Target, a MoaD/ThiS family protein from a Bacillota bacterium: MARIVLHLTLRKHAEEKEIELSLQEPMPLLGFLASRQIPADQVGLVVRNGRWEDKNTCLIHNDDRIELFPFLQGG

Starting antibody Fv: VH: EVQLQQSGAELVRPGALVKLSCKASGFAHRNYQHHWVKQRPEQGLEWIGWIIILLGFTIYDPRFRGKASITADTSSNTAYLQLSSLTSEDAAVYYCATDVSFNGLELDYWGQGTTLTVSA VL: DIQMTQSPSSLFASLGGKVTITCKASQDVGDLVAWFQHKPGKGPRLLIHYASTLRPGIPSRFSGSGSGRDYSFSISNLEPEDIATYYCLQVLKSPTFGGGTKLEIK

Backbone model:
């Protein structure tokens, strides 16, 4: 199972703490976001299995842990 | 005014462990990230990793996994860099920096650096 | 990993002159590039982010440009305080610095 975690303000897009996916083939992260009606322009940081990844080219594999963070504009 | 104060120079033996600190002041909120950067004279700057202070969440460059451990104490606004199994390759100046954008493009505040020497 | 190939590794220039430093990324980094100035005994100073946007308080004689894989940084009207080492940084993913350019004035 892939596990997708939405952090901070992105939490508004899901009831569950972790979204679970069973994948037969790798799925583009942008495709996942679109399927859940999560605006891709609200996602600022993508971490795949503990590694900082590019939002636009990231593929979700089965058994991945994906952590998504919004942009923050405060200081 | 945001200020980052790093701990003093360290002289350590090979195989030892060291913990460097970076105290932040002047932030109104805990909505920022600490980055750690290594500088060796011939190697330039290398990004080690960061901690998202609000969540205690850490991200490392793969080259520093198993070498570096980044933590924070939010009650004292202090971030830490722990380096284990020290070798001569770890002798460097270590910088902390802060970023409020979650993308590494607003690294406006840096500490003064901490020199780590590893003696044989 | 994204490699940032910075050139030249060192430069000599005259006061009042202009220098240009380049960084070539191993892949398209979508303008997610920053430029830093580093002087001995101090932390790095962020000059430019998003390839071309000057940070507040940075003199306009500093400039950046580029897109895709190819990025340039220039200093015009060189002053003595510009003696430093300059680095590019990409942050499309796990951050990597260029090798640095040591600027000296003769």
């Amino acid at each position: 199972m892939a596990r997708i975690v939405l952090h901070l303000t992105l939490r508004k897009h899901a009831e569950e703490k972790e979204i679970e996916l069973s994948l037969q083939e790798p799925m583009p992260l942008l495709g996942f976001l679109a399927s859940r009606q999560i605006p891709a322009d609200q996602v600022g940081l993508v971490v795949r299995n503990g590694r900082w990844e590019d939002k636009n080219t990231c593929l979700i594999h089965n058994d991945d842990r994906i952590e998504l963070f919004p942009f923050l504009q405060g200081g | 005014e945001v200020q980052l104060q790093q701990s003093g120079a360290e002289l350590v033996r090979p195989g030892a462990l060291v913990k460097l600190s970076c105290k932040a002041s002047g932030f109104a909120h805990r909505n920022y990230q600490h980055h750690w950067v290594k500088q060796r004279p011939e190697q330039g700057l290398e990004w080690i990793g960061w901690i998202i202070i609000l969540l205690g969440f850490t991200i490392y460059d793969p080259r520093f996994r198993g070498k570096a451990s980044i933590t924070a104490d939010t009650s004292s606004n202090t971030a830490y860099l722990q380096l284990s199994s020290l070798t001569s390759e770890d002798a460097a100046v270590y910088y902390c920096a802060t970023d409020v954008s979650f993308n590494g493009l607003e690294l406006d505040y840096w500490g003064q650096g901490t020199t780590l020497t590893v003696s044989a | 990993d994204i490699q940032m190939t910075q050139s030249p590794s060192s430069l000599f220039a005259s006061l009042g002159g202009k220098v240009t430093i380049t960084c070539k990324a191993s892949q398209d980094v979508g303008d997610l590039v920053a430029w830093f100035q580093h002087k001995p005994g101090k932390g790095p100073r962020l000059l430019i982010h998003y390839a071309s946007t000057l940070r507040p308080g940075i003199p306009s004689r500093f400039s950046g440009s580029g897109s895709g894989r190819d990025y340039s940084f220039s200093i015009s009207n060189l002053e003595p305080e510009d003696i430093a080492t300059y680095y590019c940084l990409q942050v499309l993913k796990s951050p990597t610095f260029g090798g640095g350019t040591k600027l000296e004035i003769k």

The site combined strands and loops. It offered hydrophobic side chains (L8, L45, V47, W52, F69, F71, L72) and charged ones (R51, E53, D54, E67).

All structures and outcomes described here were computational predictions, and none came from an assay. Antibody residues are marked HC (heavy chain) or LC (light chain) and numbered sequentially along each chain. Unmarked residues belong to the target.

## Mutant 1: Proline and aromatics

For HC L55P and HC F102Y with LC L92F and LC K93F, the model expected binding to fall. Neither the starting design nor this mutant could be placed reliably on the target, so contacts could not explain the decline.

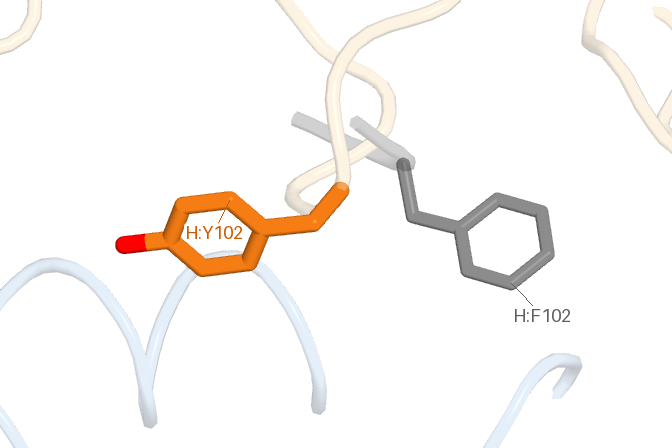
HC F102Y is shown with the old binder laid onto the new pose, old side chain gray and new orange, with no target residue (blue in other close-ups) near enough to draw. Only one of the repeated predictions is pictured each time, with dashes for its possible hydrogen bonds; only those that persist from model to model count as bonds in the text.

## Mutant 2: Proline in CDR-H3

In silico, HC S101P lowered affinity for the target. Proline removed a hydroxyl and restricted the backbone, but with the binding mode still uncertain, the cause remained unknown. The starting design was kept.

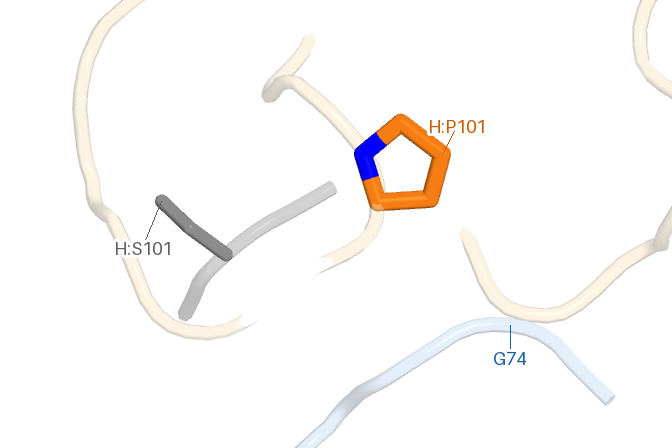
HC S101P is shown near G74, with the old binder laid onto the new pose.

## Mutant 3: Longer side chains

When HC I52M and HC N103K were introduced into the starting design, predicted binding improved, and a defined pose emerged. HC M52 in CDR-H2 packed against F69, while HC K103 in CDR-H3 grazed G44 and W52. Flexible methionine may have fitted the aromatic ring well, although neither mutation was tested alone. This became the best design so far.

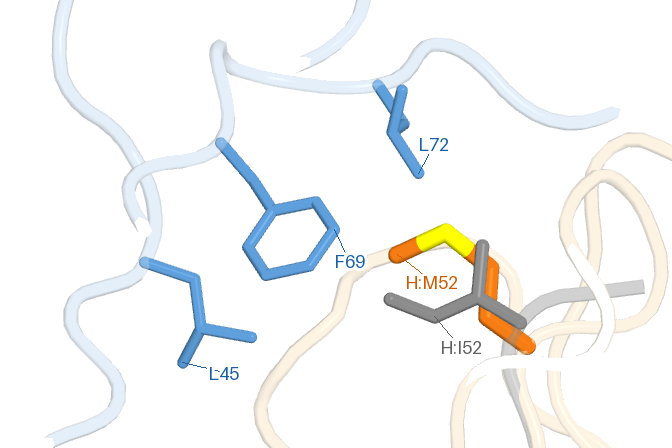
HC I52M is shown with L45, F69 and L72.

## Mutant 4: A more polar CDR-L3

For HC L54T with LC K93N, LC S94D and LC P95D, the model expected binding to fall sharply. Previously, LC K93 had rested against D54 and LC P95 against W52, while LC S94 had brushed R51 and W52, and HC L54 had grazed L8. The mutant had no reliable pose. Replacing a proline against tryptophan with a carboxylate was one plausible cost.

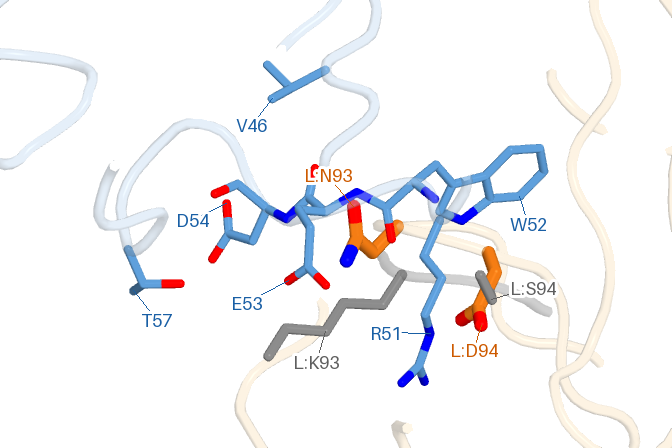
LC K93N and LC S94D are overlaid on the earlier pose, near R51, W52, E53 and D54.

## Mutant 5: Phenylalanine and proline

In silico, HC H35F with LC L92P lowered affinity. HC H35 had made no stable target contact, whereas LC L92 had lain against D54. The mutant's placement was uncertain. Proline may have distorted CDR-L3, or the heavy-chain mutation may have acted indirectly.

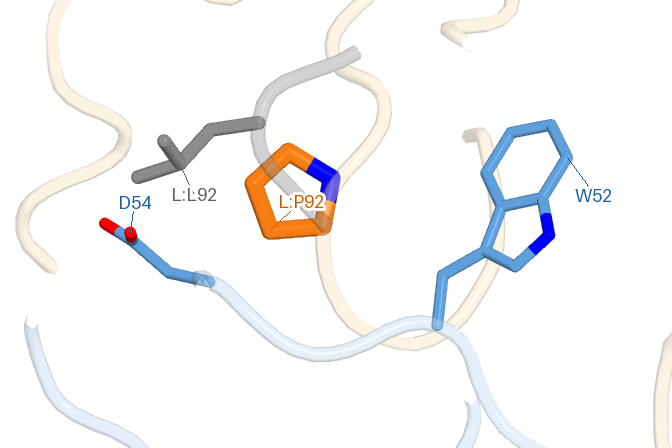
LC L92P is shown with W52 and D54.

## Mutant 6: Resizing heavy-chain contacts

When HC L55V, HC I59W, HC V100N and HC F102V entered the best design so far, predicted binding weakened greatly. HC L55 had contacted H7, L8 and F69, and HC I59 had met V47. In CDR-H3, HC V100 had covered G74, and HC F102 had lain against P70 and L72. No dependable pose remained, perhaps because several fitted nonpolar side chains changed size or polarity together.

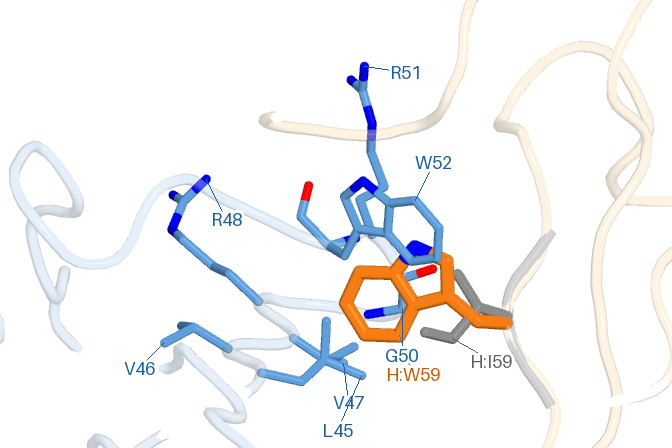
HC I59W is overlaid on the earlier pose, near V47, R51 and W52.

## Mutant 7: One ring out, another in

For HC F57Q with LC K93F, the model expected a large drop in binding. HC F57 had spanned V47, E67 and F69, and LC K93 had leaned on D54. The mutant could not be placed with confidence. Glutamine probably suited the largely nonpolar strand surface poorly, though losing a positive charge beside D54 could also have mattered.

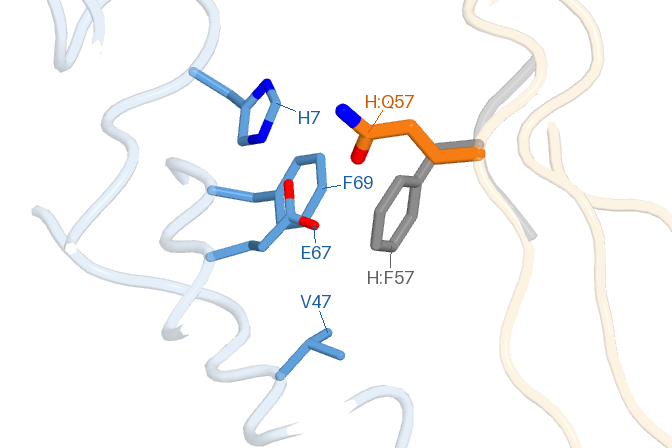
HC F57Q is overlaid on the earlier pose, near H7, V47, E67 and F69.

## Mutant 8: An acid in CDR-H3

In silico, HC F102E with LC S94P lowered affinity steeply and left no trustworthy pose. Glutamate replaced the ring that had met P70 and L72, where burying a charge was likely to be costly. Proline also removed the serine hydroxyl near R51 and W52.

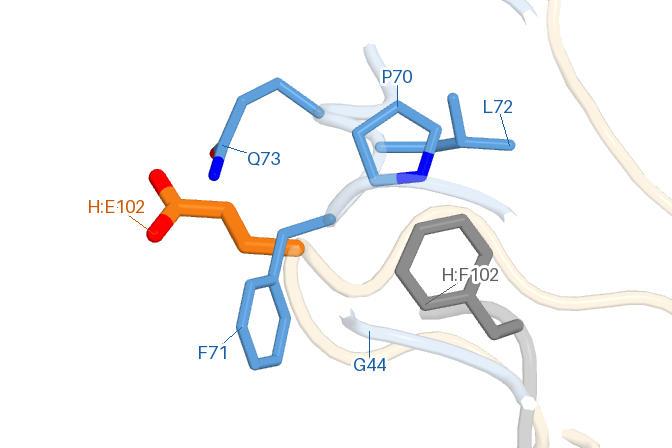
HC F102E is overlaid on the earlier pose, near P70, F71 and L72.

## Mutant 9: The flanks of CDR-H2

When HC W50F and HC I59K were introduced, predicted binding was much weaker. HC W50 had packed against L45 and W52, and HC I59 against V47, but the mutant's contacts were unresolved. A charge facing valine may have been unfavorable, although its effect could not be separated from that of the smaller ring.

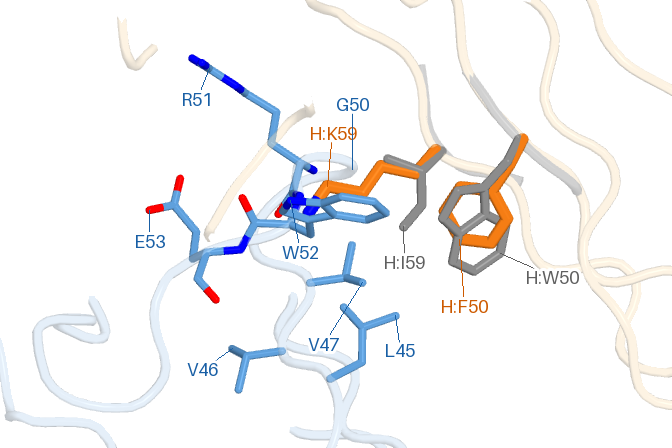
HC I59K and HC W50F are overlaid on the earlier pose, near L45, V47 and W52.

## Mutant 10: A single aspartate

For LC S94D alone, the model expected binding to rise above that of mutant 3. Serine had only brushed R51 and W52. Aspartate formed a salt bridge with R51 and a hydrogen bond to the W52 backbone, which probably explained the gain. The same mutation had appeared in mutant 4, suggesting that its companions caused that loss. Mutant 10 became the best design so far.

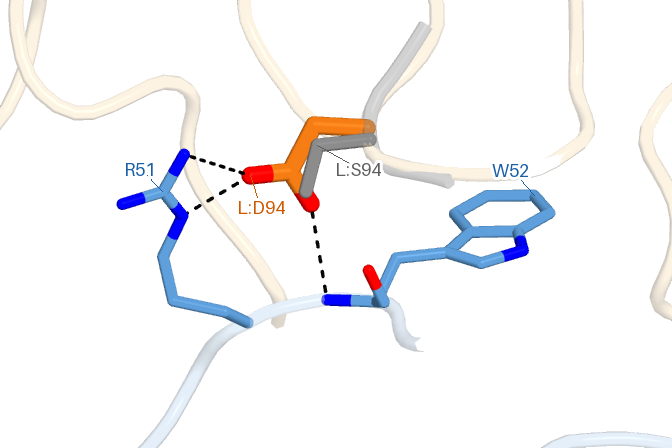
LC S94D is shown with R51 and W52.

## Mutant 11: Branched side chains

In silico, HC A28T with LC L92V left affinity about the same. Valine packed against D54 as leucine had, and HC position 28 made no lasting contact in either form. HC H29 gained packing against G75, without evident benefit. The mutant was set aside.

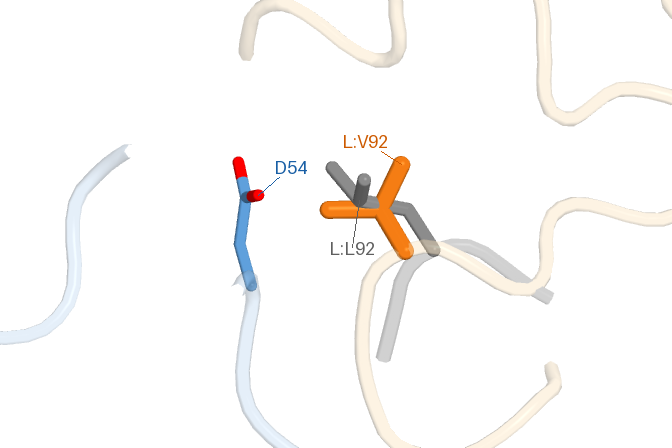
LC L92V is shown with D54.

## Mutant 12: Arginine opposite D54

When HC Y32F, HC L54M, HC G104Y and LC L92R were introduced, predicted binding weakened. LC R92 kept the packing against D54 and added a salt bridge and a backbone-to-backbone hydrogen bond with it. HC Y104 grazed G44 and W52, where glycine had grazed only W52, and the other positions still lacked stable contacts. These contacts did not explain the loss.

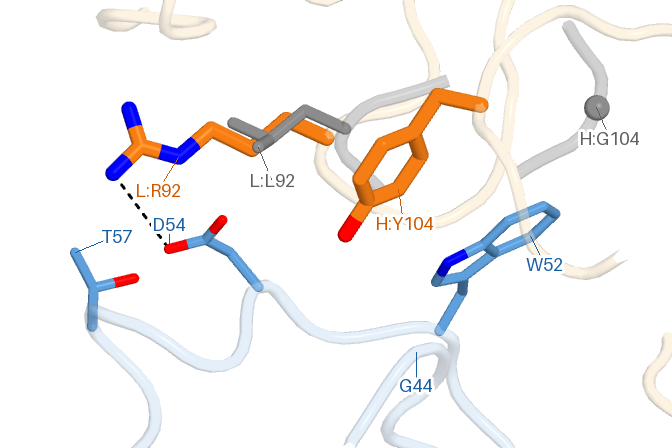
LC L92R and HC G104Y are shown with G44, W52, D54 and T57.

## Mutant 13: Glutamine in CDR-H2

For HC L54Q, the model expected binding to hold. Neither leucine nor glutamine engaged the target steadily, which probably made polarity unimportant there. HC K103 gained packing against G44, but mutant 10 remained the best design so far.

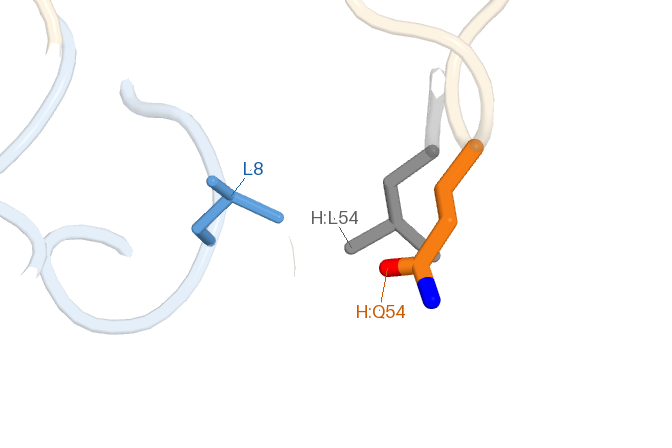
HC L54Q is shown with L8.

## Mutant 14: Smaller side chains

In silico, HC H29S, HC W50L, HC S101G and LC L92V together raised affinity greatly. HC L50 kept the tryptophan's contact with W52 but not with L45. HC G101 newly brushed L72, HC S29 lost a glancing contact with G75, and LC V92 still met D54. Meanwhile, HC F102 gained packing against G44 and lost it against F69.

Less bulk beside W52 and a more flexible CDR-H3 may have let the loops settle better, though no mutation could be credited alone. All were carried forward.

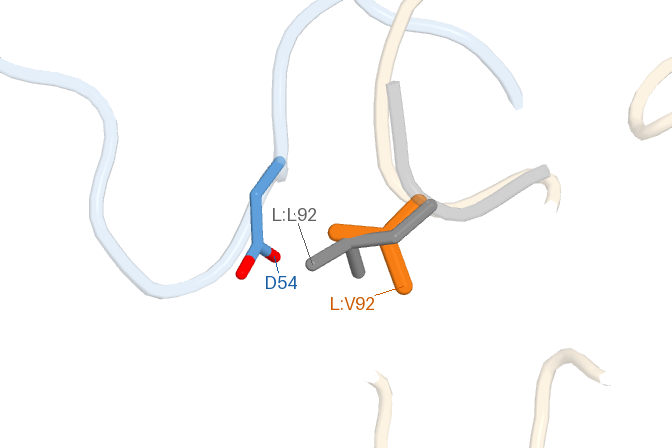
LC L92V is shown beside D54.

## Mutant 15: Phenylalanine in CDR-H2

When HC L54F was introduced into the best design so far, predicted binding was essentially unchanged. Like leucine, the ring found no steady partner, and HC F102 lost its packing against G44 at no apparent cost. The mutation was not retained.

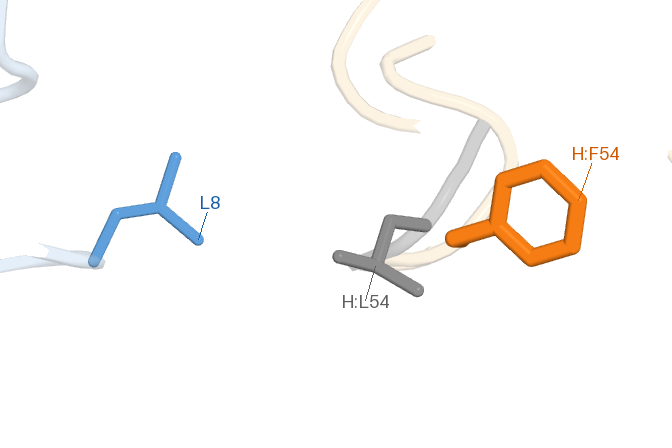
HC L54F is shown with L8.

## Mutant 16: Aliphatic swaps and an amide

For HC L50I and HC F102L with LC V92L and LC D94N, the model expected binding to fall sharply. HC I50 still met W52, and LC L92 still met D54. HC L102 retained L45 and L72 but no longer reached G44 or F71. LC N94 kept the hydrogen bond to the W52 backbone but lost the R51 salt bridge. The missing ring and charge were the likeliest causes, and a new salt bridge between LC K93 and E53 did not compensate.

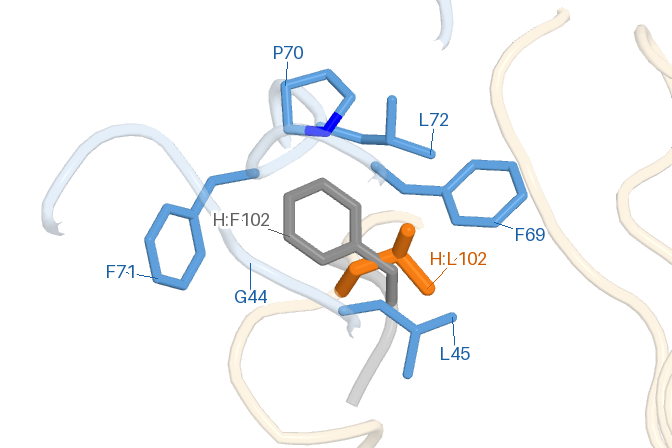
HC F102L is shown with G44, L45, F71 and L72.

## What the predictions favored

Mutant 14 was the best design overall: VH: EVQLQQSGAELVRPGALVKLSCKASGFASRNYQHHWVKQRPEQGLEWIGLIMILLGFTIYDPRFRGKASITADTSSNTAYLQLSSLTSEDAAVYYCATDVGFKGLELDYWGQGTTLTVSA VL: DIQMTQSPSSLFASLGGKVTITCKASQDVGDLVAWFQHKPGKGPRLLIHYASTLRPGIPSRFSGSGSGRDYSFSISNLEPEDIATYYCLQVVKDPTFGGGTKLEIK

It carried HC H29S, HC W50L, HC I52M, HC S101G, HC N103K, LC L92V and LC S94D. Its predicted binding was far better than that of the starting design, with moderate confidence in the interface.

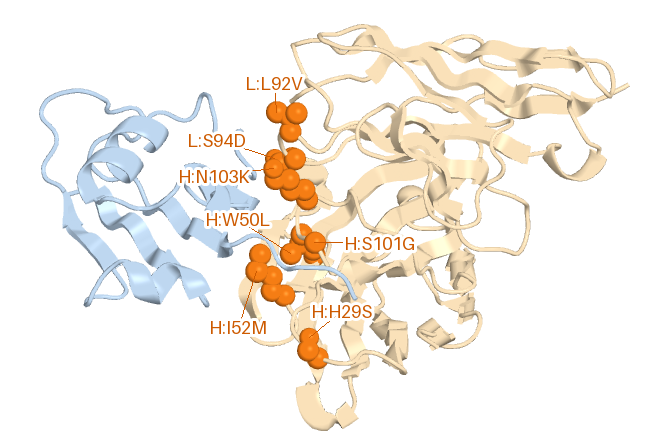
The final complex is shown with the target pale blue, the binder pale orange and side chains that differ from the start as orange spheres.

The predictions favored a nonpolar CDR-H2, with HC M52, HC L55, HC F57 and HC I59 covering the surface around L8, V47 and F69. In CDR-H3, they favored aromatic HC F102 against G44, L45, F71 and L72, flanked by HC V100 on G74 and HC K103 on F71. W52 was best surrounded by hydrophobic partners, here HC W47, HC L50 and LC P95.

The clearest polar preference was for aspartate at LC position 94, which paired with R51, as did LC D1, and hydrogen-bonded to the W52 backbone. Leucine or valine sufficed at LC position 92, and HC position 54 tolerated both polar and aromatic side chains. The predictions disfavored proline at HC position 101, as well as combinations that put polar or charged groups on the hydrophobic contacts, removed the ring of HC F57 or HC F102, or neutralized LC D94.